# Design review: a nanobody against an archaeal RelE/ParE family toxin

The target was an archaeal RelE/ParE family toxin from a type II toxin-antitoxin system, possibly a single domain of the protein.

Target sequence: MNYEVHLSSNAYSFLKRLEKGYRTRIIGKLEMLSREPYMKDVKKIAGRKESLFRVRVGPYRILYEVLEEKKVILVIKIDKRSRVYR

The site combined a strand from Glu4 to Leu7 with a helical surface that included Tyr12, Leu15, Lys16, Arg23, Ile27, Leu30, Glu31 and Ser34.

Starting nanobody: QVQLQESGGGLVQAGGSLRLTCALSERKFIPLALGWFRQPPGKEREFVASLGVLLDRTHYTDSVKGRFTISRDNAENTLYLQMNSLKTEDTAVYYCAAGGFGLNSGGTRFAYWGQGTQVTVSS

Backbone model:
């Protein structure tokens, strides 16, 4: 079963500004998540009602929610790992 | 939640042109795929065209290739379908749709649909 992948405005803008090489790699990871949203390299973020997860692509992180009822992945944020301390 | 509204349908003679517009309402999340479908009289809804938002990849059903063009504006709020060299077989209710990656069975799945706009092509 495949999930639909939707982007926040911030995630979309980040991807559009990103170099095409990394943009393509992140799109590839999103395609993998659409098939396996709970794949092995994903980390669940505790303390939320929603299913909130994190996955890496090179120097970047993808933060996303899984809406199981609609079979939708909502990509909340994509950013470099170093920005997590801001 | 994505809300979609089609416009631009109507009555046109064969050989003519129409441009359909789909307004995407303001929302928190941007879909990754946009598309047009149509439902001819007495038939099931069928795929017409799609556009991948991030890499601008387009796909068309064979019967409209070279005649129809899917596009969107730079602000991403409007999807278009330019329909040229219209034939009576193009008569249908046209729907715009939005979704993300849906790779099962070789296609993108569309979760959000407009209300439809009637296109009638007379001979």

All structures and binding effects described here were inferred by computation, not observed in experiments. Numbering is sequential along each chain and follows no antibody scheme. Each round made substitutions in the baseline, the best design up to that point.

## The binding loops across the site

Round 1 made L32Y and F110S. The predicted change in binding was essentially none, and the baseline stayed. In CDR1, Leu32 had rested on target Val5 and Leu7; tyrosine rested on Val5 and Ile27 and paired backbones with Val5, possibly an even trade. Binder position 110 only grazed target Glu4 either way.

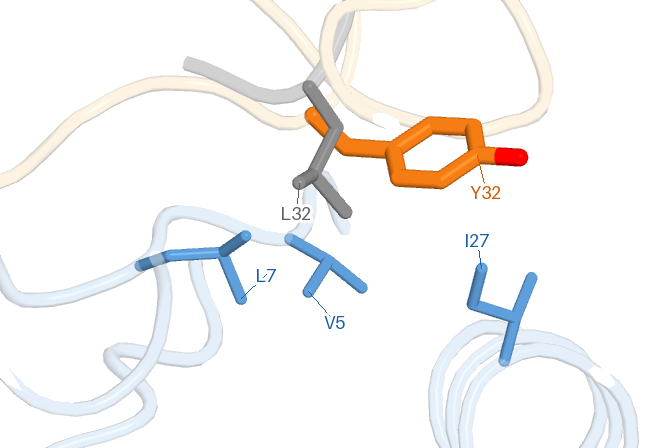
L32Y beside target Val5, Leu7 and Ile27, with the old side chain gray, the new one orange and target residues blue. Dashes in these pictures mark polar contacts in a single prediction; the discussion ignores those that don't recur across predictions.

Round 2's L103E and A111Y variant was predicted to bind better and became the baseline. In CDR3, Tyr111 packed against target Glu4, which alanine had hardly reached, while position 103 exchanged a glancing contact with target Asn2 for one with Ile27. The added packing may have helped, but neither substitution was tested alone.

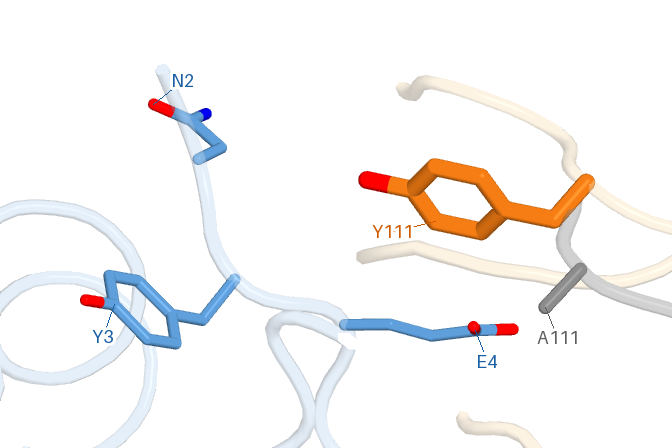
A111Y beside target Asn2, Tyr3 and Glu4.

When round 3 introduced L54V and G100S, predicted binding improved greatly, and both were carried forward. In CDR3, Ser100 hydrogen-bonded to the backbone of target Val5, where glycine had made no lasting contact. In CDR2, Val54 kept target Leu15 and Ile27, gave up Leu7 and Tyr12, packed on Arg23, and moved its backbone hydrogen bond from Arg23 to Lys16. A small hydroxyl suits an exposed strand edge, though either substitution could have driven the gain.

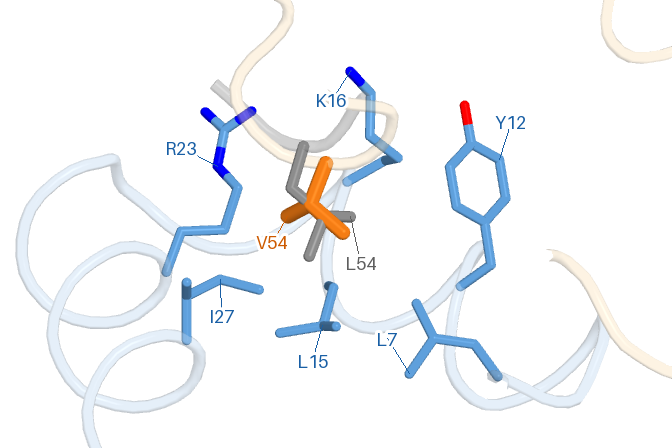
L54V among target Leu7, Tyr12, Leu15, Lys16, Arg23 and Ile27.

## CDR3 between strand and helix

When V54I, F101S and Y112L were modeled in round 4, the complex was greatly destabilized, and none was kept. The binder's Phe101 had spanned target Val5, Ile27, Leu30, Glu31 and Ser34, and its Tyr112 had engaged Glu4 and His6. Neither replacement held a contact. Losing both rings probably outweighed the extra reach of Ile54 to target Leu7 and Tyr12.

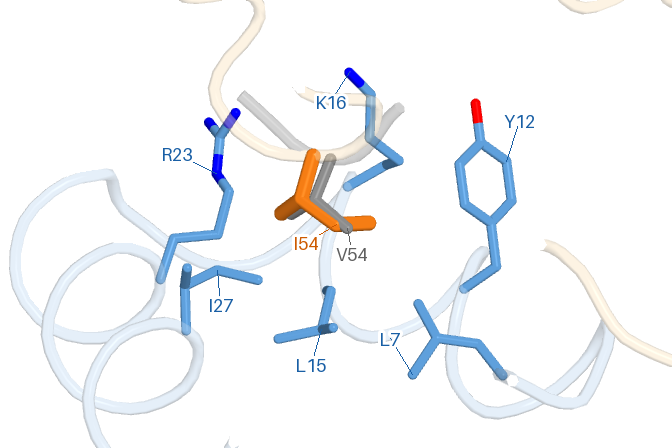
V54I among target Leu7, Tyr12, Leu15 and Ile27.

Round 5 made S100T and G102S. Predicted binding went sharply downward, and the baseline stayed. Binder Thr100 retained the bond to the target's Val5 backbone and added packing on Glu4, while position 102 lost only a faint touch on target Asn2. These contacts did not explain so large a drop.

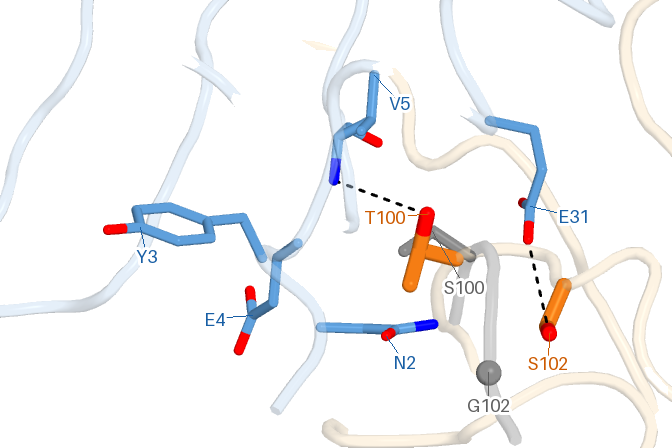
S100T and G102S near target Asn2, Glu4, Val5 and Glu31.

Round 6's S100T and F101H variant was predicted to bind far worse and was dropped. Binder His101 formed hydrogen bonds with target Asn2 and Ser34 in place of phenylalanine's broad packing. A polar ring may suit that largely nonpolar patch poorly, but Thr100, although still bonded to target Val5, had also featured in the previous loss.

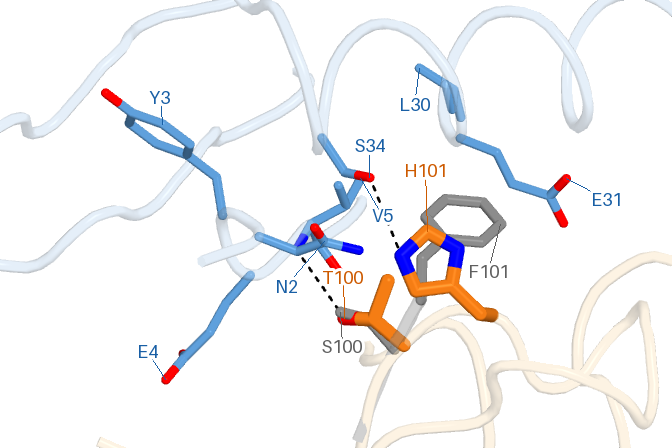
F101H and S100T near target Asn2, Val5, Leu30 and Ser34.

## CDR1 along the target strand

When round 7 introduced F29L and I30T, predicted binding was essentially unchanged, and neither was adopted. Binder Phe29 had covered target His6, Leu7, Ser8, Leu74 and Ile76; leucine reached only Leu74. Thr30 preserved isoleucine's backbone pairing with target Leu7 and its packing on Tyr12. The ring at 29 thus seemed dispensable, though new backbone bonds elsewhere may have compensated.

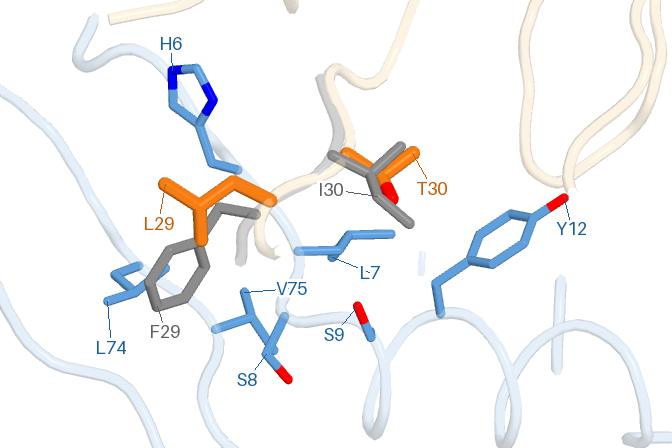
F29L and I30T beside target His6, Leu7, Tyr12 and Leu74.

When K28R, F29Q and Y111A were modeled in round 8, the complex was stabilized, giving a new baseline. Binder Gln29 traded broad packing for a focused contact with target His6, including a hydrogen bond, which an amide readily makes with histidine. The backbone bond to target Ser9 passed from binder position 28 to Arg27, leaving Arg28 only lightly engaged. The restored Ala111 still packed on target Glu4, so that contact did not require tyrosine.

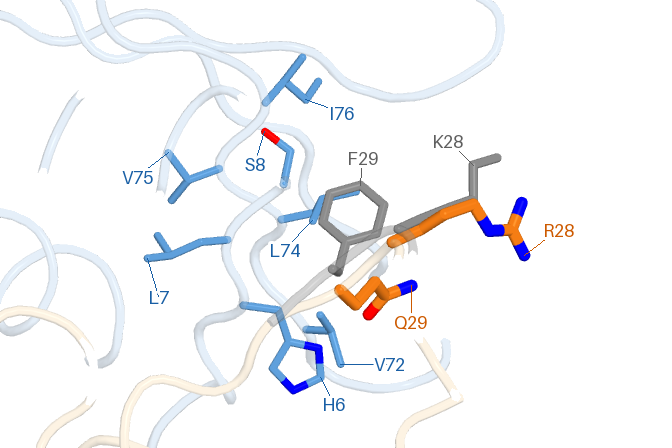
F29Q and K28R beside target His6, Leu7, Ser8 and Leu74.

## The helical face and the strand around Glu4

Round 9 made L32Y, V53F and F101Y. Predicted binding fell steeply, and the baseline stayed. The original side chains had packed on target residues including Val5, Leu7, Tyr12 and Ile27. Enlarging them all may have crowded the interface, but the variant could not be placed reliably, so its contacts were unknown.

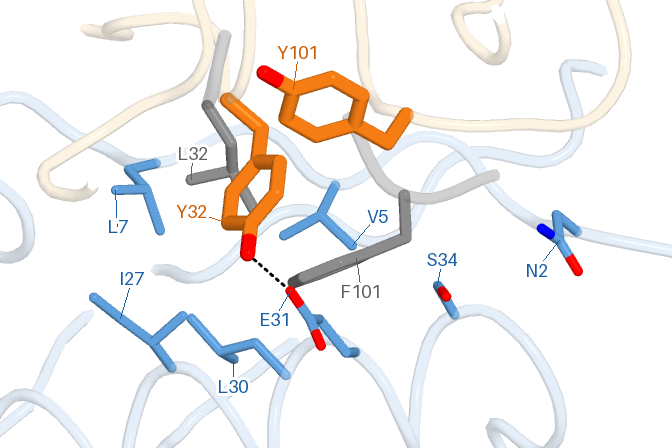
F101Y and L32Y with target Val5, Leu7, Ile27 and Leu30.

Round 10's S100G and Y112D variant was discarded, with far weaker predicted binding. Glycine lost the hydrogen bonds from binder Ser100 to target Glu4 and Val5. Asp112 replaced a ring lying against target Glu4 and His6 with a negative charge close to Glu4. Lost bonds and repulsion both plausibly contributed.

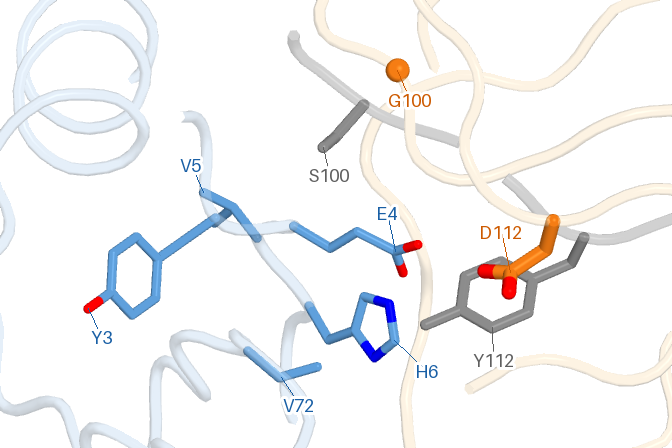
S100G and Y112D beside target Glu4, Val5 and His6.

When round 11 introduced I30R, V54W and D56E, predicted binding weakened greatly, and none was retained. Binder Arg30 lost the backbone pairing with target Leu7, and Glu56 lost aspartate's salt bridge to target Lys16. Trp54 lay broadly on the target helices, but the nanobody shifted, perhaps to accommodate its bulk.

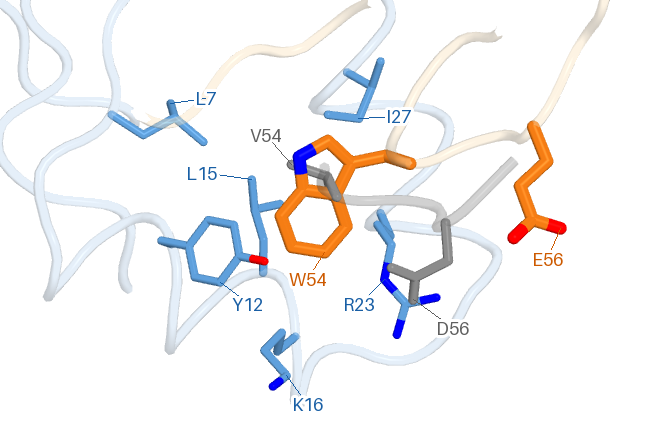
V54W and D56E near target Tyr12, Leu15, Lys16 and Arg23.

When S100E and F101R were modeled in round 12, the complex was destabilized, and the baseline stayed. Binder Glu100 merely brushed target Glu4, and Arg101 barely reached target Asn2. These long, charged side chains reproduced neither serine's hydrogen bonds nor phenylalanine's packing, which likely accounted for the decline.

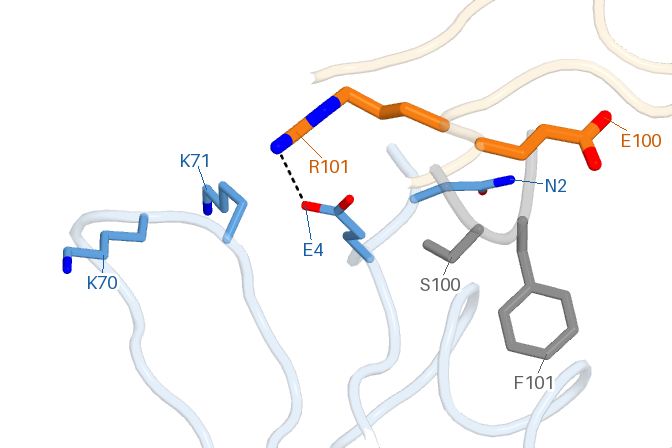
F101R and S100E near target Asn2, Glu4, Lys70 and Lys71, with the old binder laid onto the new pose.

Round 13 made G99D and A111L. Predicted binding went steeply downward, and both were set aside. Binder Leu111 packed on target Glu4 as alanine had, while Asp99 lost glycine's slight contact with it. Nearby, Ser100 lost its backbone bond to target Glu4, and Phe101 left target Val5 and Ile27, suggesting that CDR3 had been disturbed.

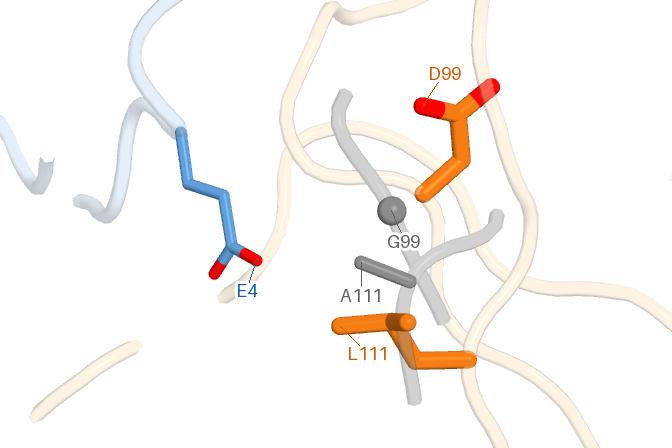
A111L and G99D beside target Glu4.

Round 14's L32I, S100M and F101L variant was predicted to bind far worse and was dropped. Each replaced residue had contacted target Val5, and no dependable arrangement emerged to show what remained. Losing the hydroxyl at binder position 100 and the ring at 101 offered a plausible but unconfirmed explanation.

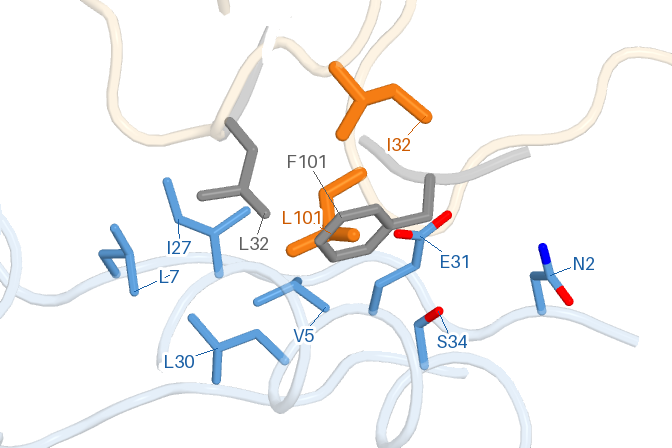
F101L and L32I with target Val5, Leu7, Ile27 and Leu30.

When round 15 introduced V54D and S100D, predicted binding was much weaker, and the baseline stayed. The variant's placement was uncertain. In the baseline geometry, carboxylates would have faced the target's nonpolar Leu15 and Ile27 from position 54 and its acidic Glu4 from position 100, both probably poor matches.

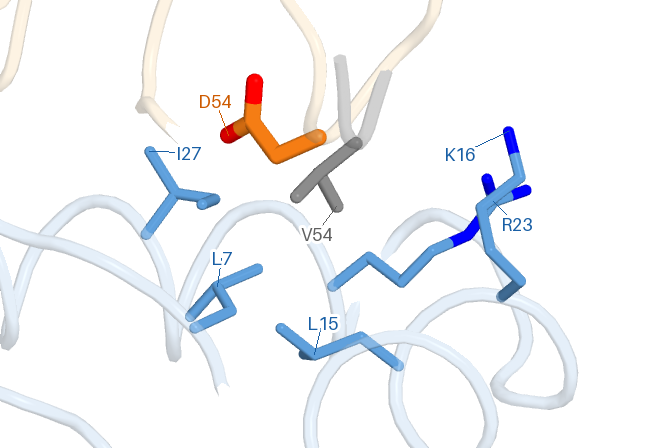
V54D near target Leu15, Lys16, Arg23 and Ile27, with the variant laid onto the earlier design's pose.

## Around target Tyr12 and His6

When I30T and G99R were modeled in round 16, the complex was strongly destabilized, and neither was kept. No trustworthy contacts could be assigned. Binder Thr30 had preserved the contacts with target Leu7 and Tyr12 in round 7, so suspicion fell more on arginine replacing the small, flexible Gly99.

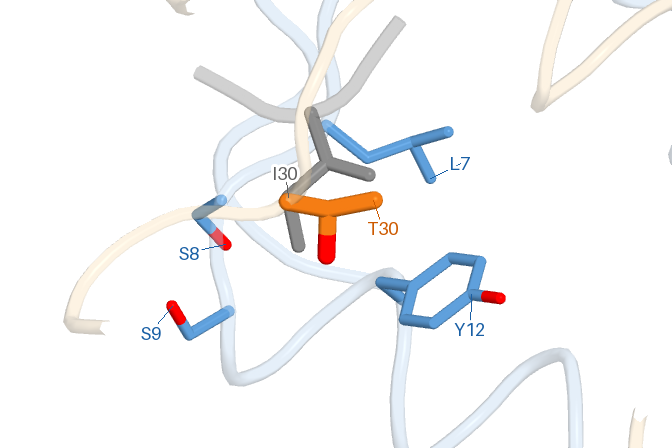
I30T with target Leu7, Ser8, Ser9 and Tyr12.

Round 17 made R28Y and V53R. Predicted binding dropped sharply, and the baseline stayed. Binder position 28 remained peripheral, but neighboring Arg27 lost its bond to target Ser9. Arg53 gave up valine's packing on target Tyr12 and gained a backbone bond to Lys16 as binder Val54 lost its own. Reduced cover of Tyr12 may have contributed.

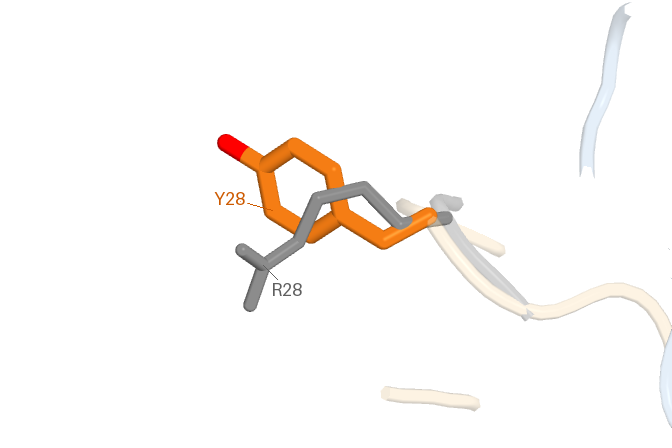
R28Y, with no target residue close enough to be drawn.

Round 18's V53Y and G99N variant was predicted to bind far worse and was rejected. Binder Val53 had rested on target Tyr12, and Gly99 had skimmed target Glu4, but the variant had no reliable pose. Every enlargement at either position had accompanied a large loss, hinting at limited room, although none was isolated.

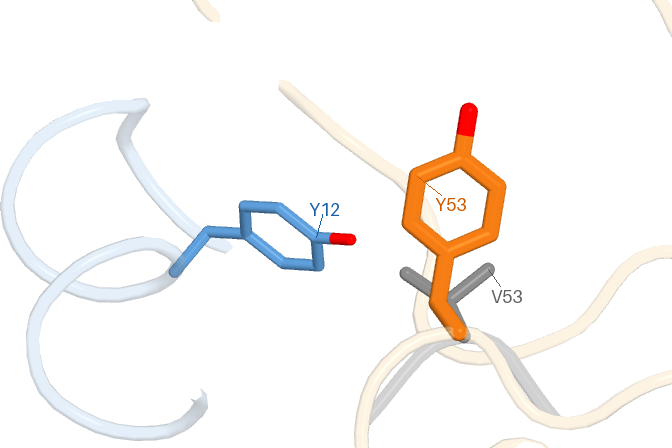
V53Y with target Tyr12.

When round 19 introduced Q29F and G106S, predicted binding weakened, and the baseline stayed. Binder Phe29 recovered its broad packing but lost glutamine's hydrogen bond to target His6, and binder Ile30 stopped packing on target Leu7. Position 106 had no persistent contact before or after, making Q29F the likelier cause.

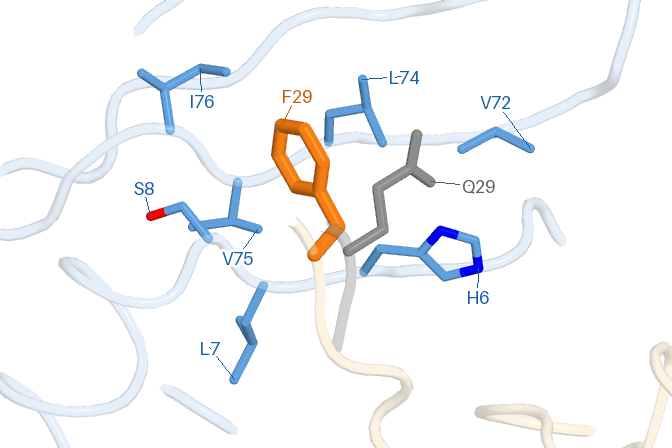
Q29F beside target His6, Leu7, Ser8, Leu74 and Ile76.

## The whole interface

The best design came from round 8 and was predicted to bind far better than the start, with a confidently modeled interface. It carried K28R, F29Q, L54V, G100S and L103E.

Final nanobody: QVQLQESGGGLVQAGGSLRLTCALSERRQIPLALGWFRQPPGKEREFVASLGVVLDRTHYTDSVKGRFTISRDNAENTLYLQMNSLKTEDTAVYYCAAGSFGENSGGTRFAYWGQGTQVTVSS

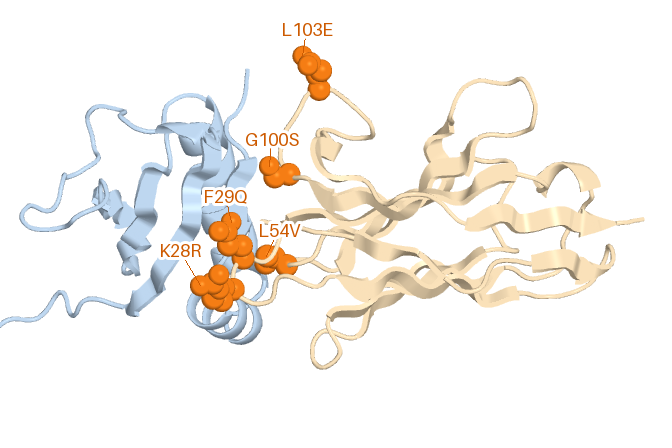
The final complex, with the target pale blue, the binder pale orange and side chains that differ from the start as orange spheres.

Along the target strand, the predictions favored hydrogen bonding: binder Ser100 to Glu4 and Val5, Gln29 to His6, and the backbone of position 30 to Leu7. They also favored aromatic binder residues, with Phe101 across target Val5, Ile27 and Leu30, and Tyr112 against Glu4 and His6. The binder's modest aliphatic side chains covered the rest, with Leu32 on target Val5 and Leu7, Val53 on Tyr12, and Val54 on Leu15 and Ile27, while its Asp56 paired with target Lys16.

Because substitutions always came in groups, these preferences remained inferences. Overall, the predictions favored keeping binder Gly99 and Ser100, and avoiding bulky residues at 53 and 54, polar or charged replacements for Phe101, and acidic side chains facing target Glu4 or the nonpolar helical patch.